Target, a YbaB/EbfC DNA-binding family protein from Streptomyces: MTTPYDDEIDDLLRDYQDQRARLGDLQRSINEVAVTVTASRQVVRVTVGPQGQLLSVEFPTGAYRRLTPAELAEVLMTTFGQARDEAIAEVASMVAGGLPEGLDAEELLRGKADLTGILPEDPRMPATVRSYVETGRPARAEDSHDE

Starting nanobody, numbered sequentially along the chain: QVQLQESGGGLVAAGGSLRLSCAASGNTFSLLLRGWYRQAPGKERELVASIRISGKTNYADSVKGRFTISRDNAKNTVYLAMASLKPEDTAVYYCAAARQIVIIDGIPLESGFDYWGQGTQVTVSS

In silico complex, binder last:
């Protein structure tokens, strides 16, 4: 015999578990995003991930040899920008249905990407590492301190 | 693993319309790009239309204005609405899907598609 409270609690728990599973599926799908853009004449090919991070640079042909280093750098940065913009747009499309009315997923992701300057840490810890995991990125150390 | 199944092909008179469907099953999350290719007898397979998860589309010049690609993410299905059909549109139509977008000059590369259907015949009689 169950009471009304037992049924309500069970329903709420099931709803929570369903939402948690959907968020996990979404995160896995976002983590799989990769956008590859190849520059004209196949001078360079760039792949970026879901946060706009550079995953790889390839030279599909020998065409890069006809460019000066400055020209090659310019083409690379342009190609990277194109791939980054497309990757952000694809992730924004995946998350758009979950946002409150009035929020723009692409603009939110771009603001998040701007904040992720946290990733490039100073290697103040070369010493090594800071332990690979050290926590000092800075750190979060105390809250998720694990070495 | 993803399986793609086309449907909706058949025989139609010139000037007529047809709607192809491509249902995806299996692990269909993160199919960023869906597309339709066609292969007429004696010709190489060619891209007809593609649609990204963002909704951005691309069409071959020979079908612009007559064909429309769309997707229904809830049903994991992509459609190709073909209107004003010509005998030259006679071909086997294949749907394809990719988890990555590989692009040259704004156009998806055929080798970037990971999954392919078995094809459905469209025949346009005059």
């Amino acid at each position: 015999m169950t009471t009304p409270y037992d049924d309500e609690i069970d329903d709420l728990l099931r709803d929570y578990q369903d939402q948690r599973a959907r968020l996990g599926d979404l995160q896995r799908s976002i983590n799989e995003v990769a956008v590859t853009v190849t520059a004209s004449r196949q001078v360079v090919r760039v792949t970026v991930g879901p946060q706009g991070q550079l995953l790889s640079v390839e030279f599909p042909t020998g065409a890069y040899r006809r460019l000066t280093p400055a020209e090659l750098a310019e083409v690379l940065m342009t190609t990277f920008g194109q791939a980054r913009d497309e990757a952000i747009a694809e992730v924004a499309s995946m998350v758009a249905g979950g946002l409150p009315e009035g929020l723009d997923a692409e603009e939110l992701l771009r603001g998040k990407a701007d904040l992720t300057g946290i990733l490039p840490e100073d290697p103040r810890m070369p010493a090594t590492v800071r332990s690979y995991v050290e926590t000092g990125r800075p750190a979060r150390a105390e809250d998720s301190h694990d070495e | 693993q993803v399986q793609l199944q086309e449907s909706g092909g058949g025989l139609v008179a010139a000037g007529g319309s047809l709607r192809l469907s491509c249902a995806a099953s299996g692990n269909t999350f993160s199919l960023l790009l869906r597309g339709w290719y066609r292969q007429a007898p004696g010709k190489e397979r060619e891209l007809v239309a593609s649609i990204r998860i963002s909704g951005k589309t691309n069409y071959a010049d020979s079908v612009k204005g007559r064909f429309t690609i769309s997707r229904d993410n809830a049903k994991n299905t992509v459609y190709l609405a073909m209107a004003s059909l010509k005998p030259e549109d006679t071909a086997v139509y294949y749907c394809a899907a990719a988890r990555q977008i590989v692009i040259i000059d704004g156009i998806p590369l055929e080798s970037g598609f990971d999954y392919w259907g078995q094809g459905t015949q469209v025949t346009v009689s005059s």

All structures and binding effects described here were predicted by a model, and none was measured in an experiment.

## Mutant 1: positions 30 and 101

Changing the nanobody's Ser30 to Tyr in CDR1 and Ile101 to Pro in CDR3 gave a large predicted loss. Ser30 had only grazed target Glu32, whereas Ile101 had formed a backbone hydrogen bond with target Thr36 and rested against Glu90. The mutant could not be placed with confidence. Proline lacks an amide hydrogen and may have disrupted the backbone pairing, although the tyrosine could also have contributed.

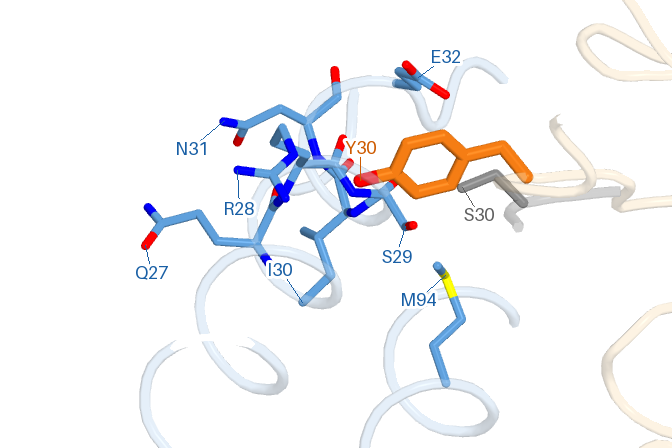
Ser30 to Tyr, overlaid on the parent's pose, with the old side chain gray, the new one orange, and target residues including Ser29 and Glu32 blue. Throughout, dashed lines are the polar contacts of just the one model drawn; the text follows the consensus of the predictions, so the two can differ.

## Mutant 2: positions 32 and 52

Leu32 to Phe in CDR1 with Arg52 to Met in CDR2 was predicted to diminish binding. In the parent, Leu32 lay against target Val33, while Arg52 formed a salt bridge with target Glu86 and touched Glu90. No reliable complex emerged, perhaps because methionine cannot supply the charge or phenylalanine needed more room.

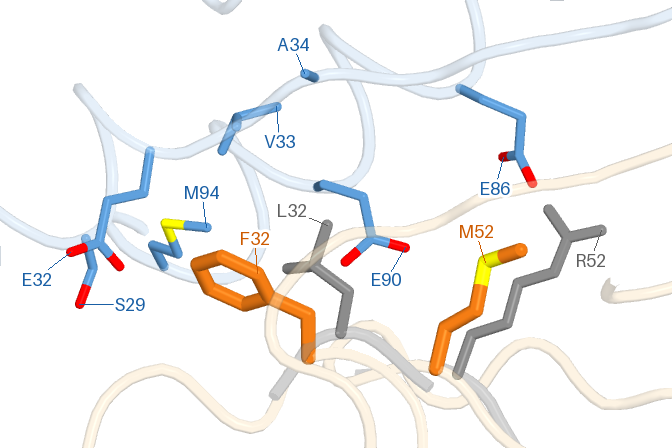
Leu32 to Phe and Arg52 to Met, with target Val33, Glu86 and Glu90.

## Mutant 3: positions 52 and 54

For Arg52 to Thr and Ser54 to Asn, both in CDR2, the predicted effect was strongly negative. The original residues had provided the salt bridge to target Glu86 and a hydrogen bond to Glu90, respectively. The new binding mode was uncertain, but losing a positive charge beside two glutamates was a plausible cost.

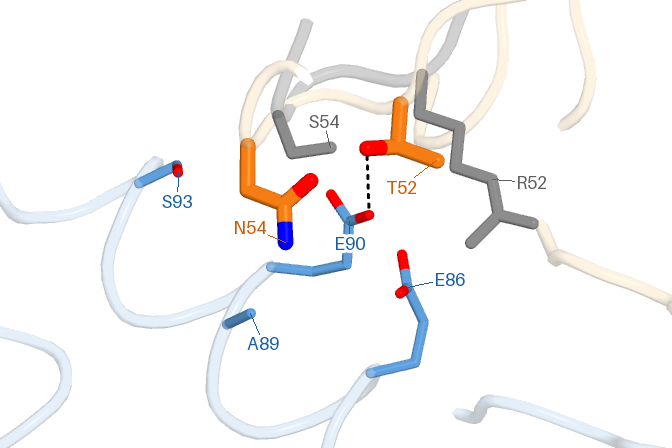
Arg52 to Thr and Ser54 to Asn, with target Glu86 and Glu90.

## Mutant 4: positions 101 and 103

With Ile101 to Phe and Ile103 to Thr in CDR3, the nanobody was predicted to bind far worse. The isoleucines had paired through their backbones with the target strand at Thr36 and Thr38, while leaning on its helix at Glu90 and Glu86. The mutant had no dependable placement. Added bulk at 101 or reduced hydrophobic surface at 103 may have spoiled the fit.

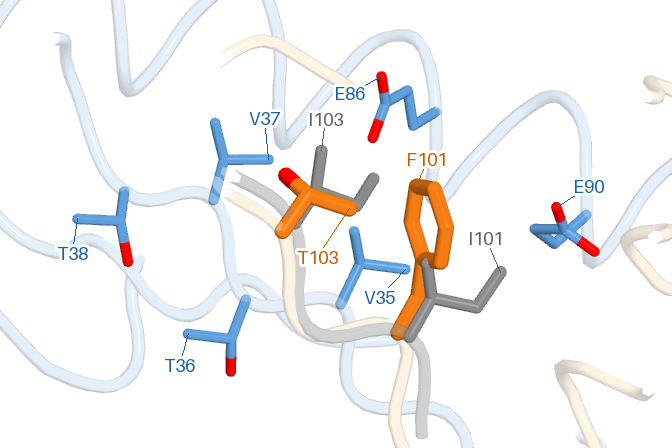
Ile101 to Phe and Ile103 to Thr, with target Thr36, Thr38, Glu86 and Glu90.

## Mutant 5: positions 102 and 104

Val102 to Glu and Ile104 to Asp in CDR3 brought a predicted loss. Valine had contacted target Thr36, and isoleucine Thr38. The model could not settle on a complex, leaving the cause open. Two more acids near the binder's own Asp105 may have disfavored the loop's strand-like shape.

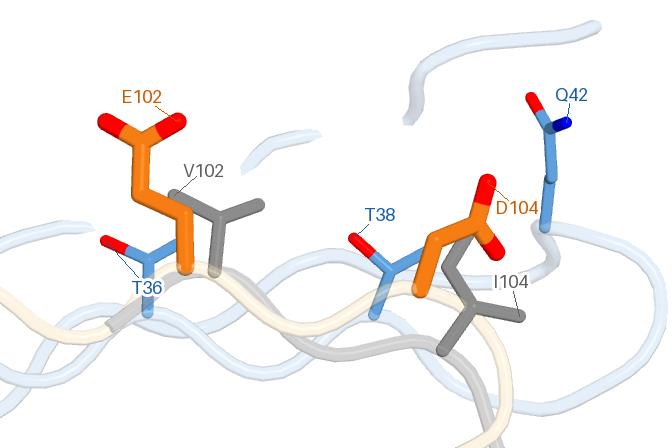
Val102 to Glu and Ile104 to Asp, with target Thr36, Thr38 and Gln42.

## Mutant 6: position 102

Val102 to Phe alone was predicted to diminish binding, so the starting design remained the parent sequence. Valine had sat against target Thr36, while the mutant's position was unresolved. An aromatic ring was probably a poor match for this spot on the strand.

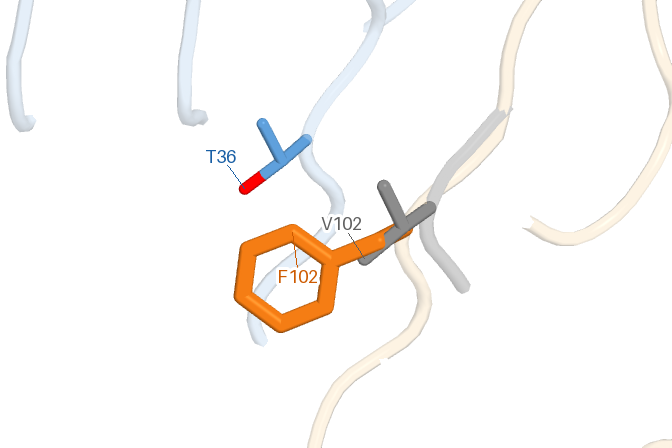
Val102 to Phe, with target Thr36.

## Mutant 7: positions 102 and 103

Val102 to Thr with Ile103 to Leu was predicted to boost binding, and this mutant became the parent sequence. Threonine, similar in shape to valine, stayed against target Thr36. Leu103 preserved the backbone bonds to target Thr36 and Thr38 and the contact with Glu86, and also reached Val37. That extra packing may have helped, though the mutations were not tested separately.

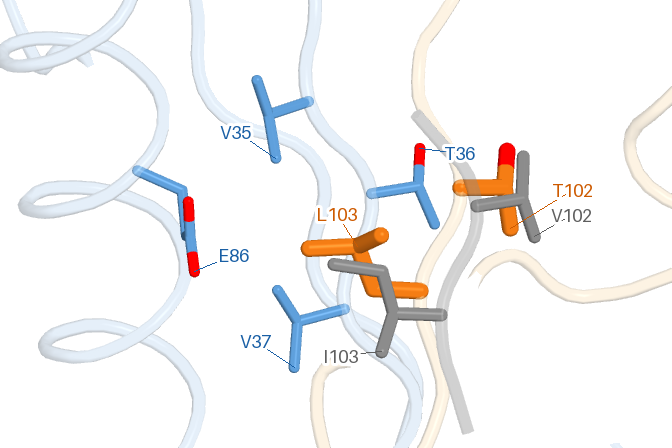
Val102 to Thr and Ile103 to Leu, with target Thr36, Val37 and Glu86.

## Mutant 8: positions 53 and 104

Ile53 to Tyr in CDR2 and Ile104 to Glu in CDR3 produced a large predicted gain, and both were carried forward. Ile53 had touched target Met94. Tyrosine kept that contact, extended to target Ser93 and hydrogen-bonded through its backbone to Glu90. Glu104 lay against target Thr38, as isoleucine had. Broader coverage of the helix offered one explanation, but the gain belonged to the pair.

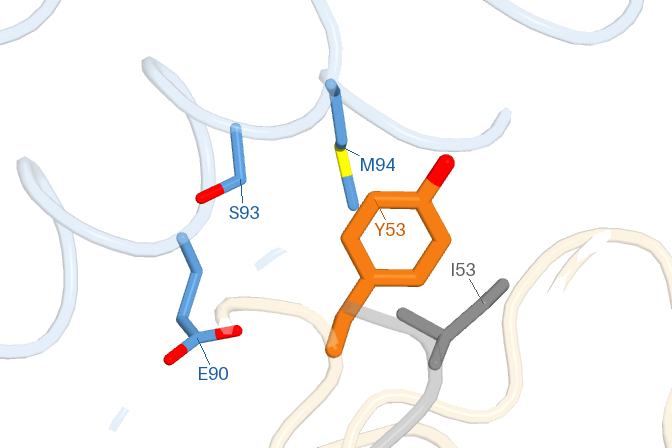
Ile53 to Tyr, with target Glu90, Ser93 and Met94.

## Mutant 9: position 105

Asp105 to Phe in CDR3 had a negative predicted effect. Aspartate had hydrogen-bonded to target Ser40 and continued the backbone pairing at Thr38. Phenylalanine still touched Ser40 but made neither bond, suggesting that this end of the strand suited a small polar partner.

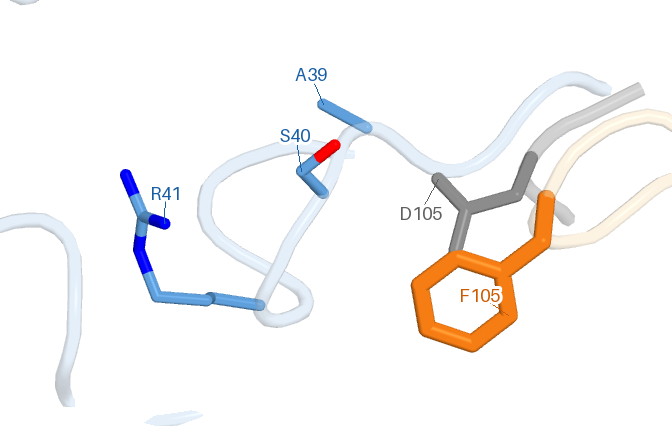
Asp105 to Phe, with target Ala39, Ser40 and Arg41.

## Mutant 10: positions 54 and 100

The mutant combining Ser54 to Lys in CDR2 and Gln100 to Lys in CDR3 was predicted to bind much worse. Lys54 gained a salt bridge to target Glu86 and touched Ala89 and Glu90, but gave up serine's hydrogen bonds to Glu90. Lys100 remained against target Ala34 without glutamine's bond to the Glu32 backbone. Binder Arg52 and Leu103 also lost packing against the helix. The new charge pair apparently could not offset these losses.

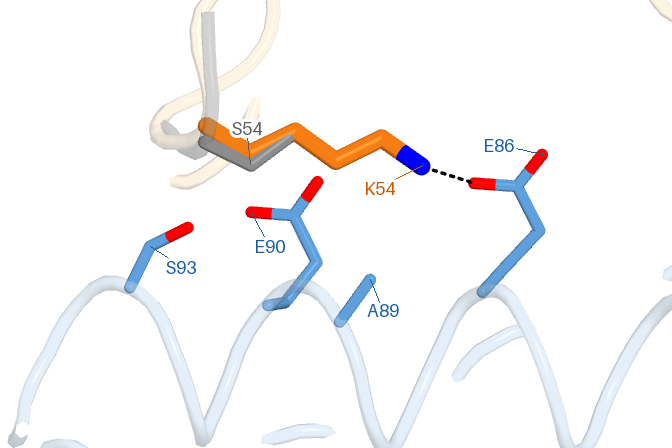
Ser54 to Lys, with target Glu86, Ala89 and Glu90.

## Mutant 11: positions 29 and 101

Phe29 to Asn in CDR1 with Ile101 to Arg in CDR3 was predicted to diminish binding sharply. Phe29 had only brushed target Asp25, Ser29 and Glu32. Ile101 had paired with the backbone of target Ala34 and Thr36 and nestled against Val35 and Glu90. No trustworthy arrangement was found for the mutant. Despite the nearby acids, arginine may have been too long and polar for that space.

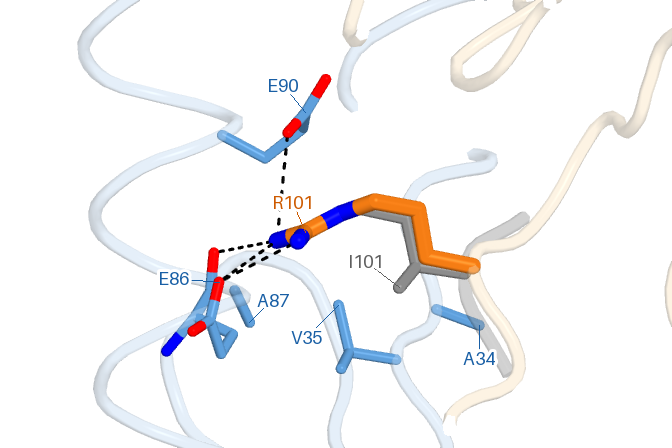
Ile101 to Arg, with target Val35, Glu86 and Glu90.

## Mutant 12: positions 53 and 100

Tyr53 to Asn and Gln100 to Arg led to a predicted loss. Asn53 hydrogen-bonded to target Ser93 but lacked tyrosine's packing against Ser93 and Met94 and its backbone bond to Glu90. Arg100 still touched target Ala34 but no longer bonded to the Glu32 backbone, and binder Arg52 slipped off target Glu90. Either mutation could have been responsible.

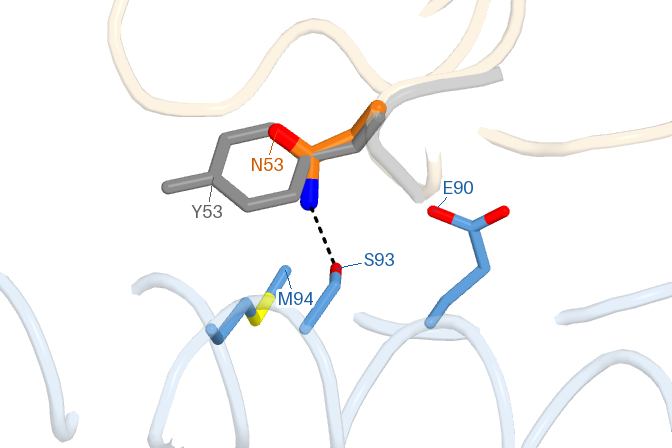
Tyr53 to Asn, with target Glu90, Ser93 and Met94.

## Mutant 13: positions 29 and 54

When Phe29 to Gln was paired with Ser54 to Arg, the predicted effect was negative. Gln29 replaced glancing contacts with a hydrogen bond to target Ser29. Arg54 kept serine's backbone bond to target Glu90, formed salt bridges with Glu86 and Glu90, and touched Ala89. However, binder Arg52 lost its packing against Glu90, and Tyr53 its bond to that residue. As with lysine, a long side chain at 54 may have unsettled its neighbors.

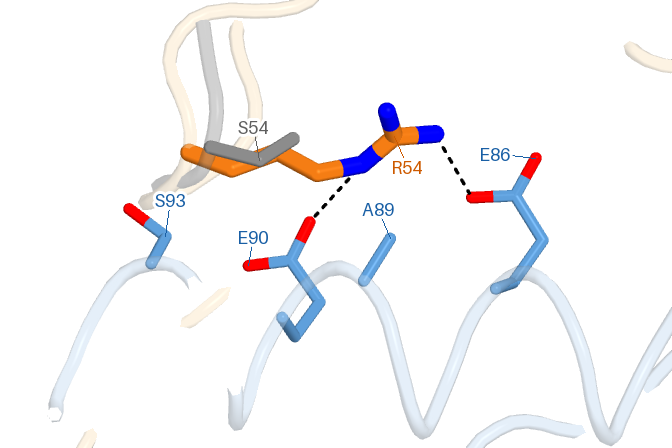
Ser54 to Arg, with target Glu86, Ala89 and Glu90.

## Mutant 14: position 102

Thr102 to Asp in CDR3 yielded a predicted gain and entered the parent sequence. Aspartate retained the contact with target Thr36 and added a salt bridge to Arg45, the likely source of the benefit. Glutamate here had been part of a predicted loss, but it is longer and had come with Ile104 to Asp in a different parent.

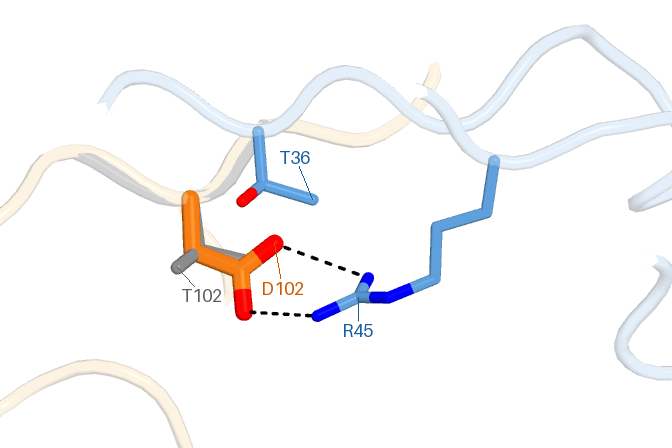
Thr102 to Asp, with target Thr36 and Arg45.

## Mutant 15: positions 52 and 101

Carrying Arg52 to Asn and Ile101 to His, the nanobody was predicted to bind far worse. Asn52 traded the salt bridge for hydrogen bonds to target Glu86 and Glu90. His101 kept isoleucine's contacts and added a hydrogen bond to target Glu86. Elsewhere, binder Ser30 met target Ser29, but binder Asn27, Phe29 and Asp102 lost packing against target Asp25, Gly98 and Thr36, respectively. The missing charge or these wider shifts may have outweighed the new bonds.

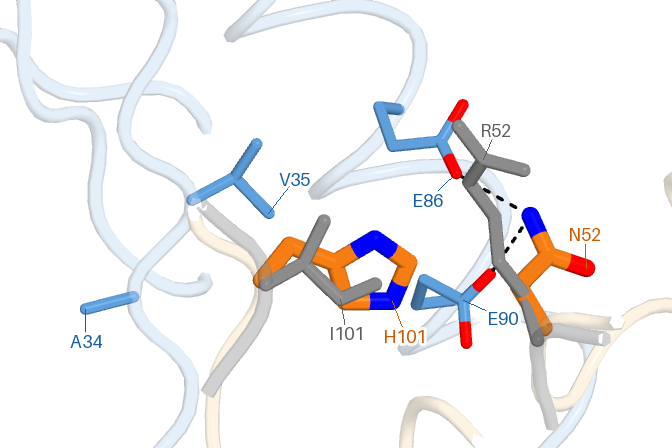
Arg52 to Asn and Ile101 to His, with target Val35, Glu86 and Glu90.

## What the predictions favored

The best design was mutant 14: QVQLQESGGGLVAAGGSLRLSCAASGNTFSLLLRGWYRQAPGKERELVASIRYSGKTNYADSVKGRFTISRDNAKNTVYLAMASLKPEDTAVYYCAAARQIDLEDGIPLESGFDYWGQGTQVTVSS

It differed from the start by Ile53 to Tyr, Val102 to Asp, Ile103 to Leu and Ile104 to Glu, and was predicted to bind far better, with a confidently modelled interface.

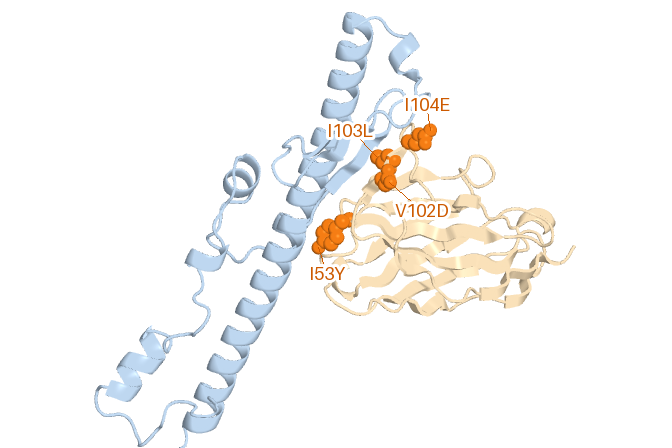
The final complex, with the target pale blue, the binder pale orange and the mutated side chains as orange spheres.

The predictions favored a CDR3 whose backbone paired with the target strand from Ala34 to Thr38 through binder positions 101, 103 and 105. The preferred side chains were aliphatic at 101 and 103, a short acid at 102 facing target Arg45, and aspartate at 105 for target Ser40. Glutamine at 100 bonded to the target backbone, and glutamate was accommodated at 104.

Against the target helix from Glu86 to Met94, they favored a positive arginine at binder position 52, an aromatic tyrosine at 53 and a small, hydrogen-bonding serine at 54. In CDR1, Phe29 and Leu32 supplied further packing. Only positions 102 and 105 were mutated alone, so the other preferences were less certain.

The predictions argued against phenylalanine at 102 or 105 and long basic side chains at 54 or 100. Every mutant that replaced Arg52 or Ile101 also showed a predicted loss. A new salt bridge accompanied a predicted gain only when the surrounding contacts survived.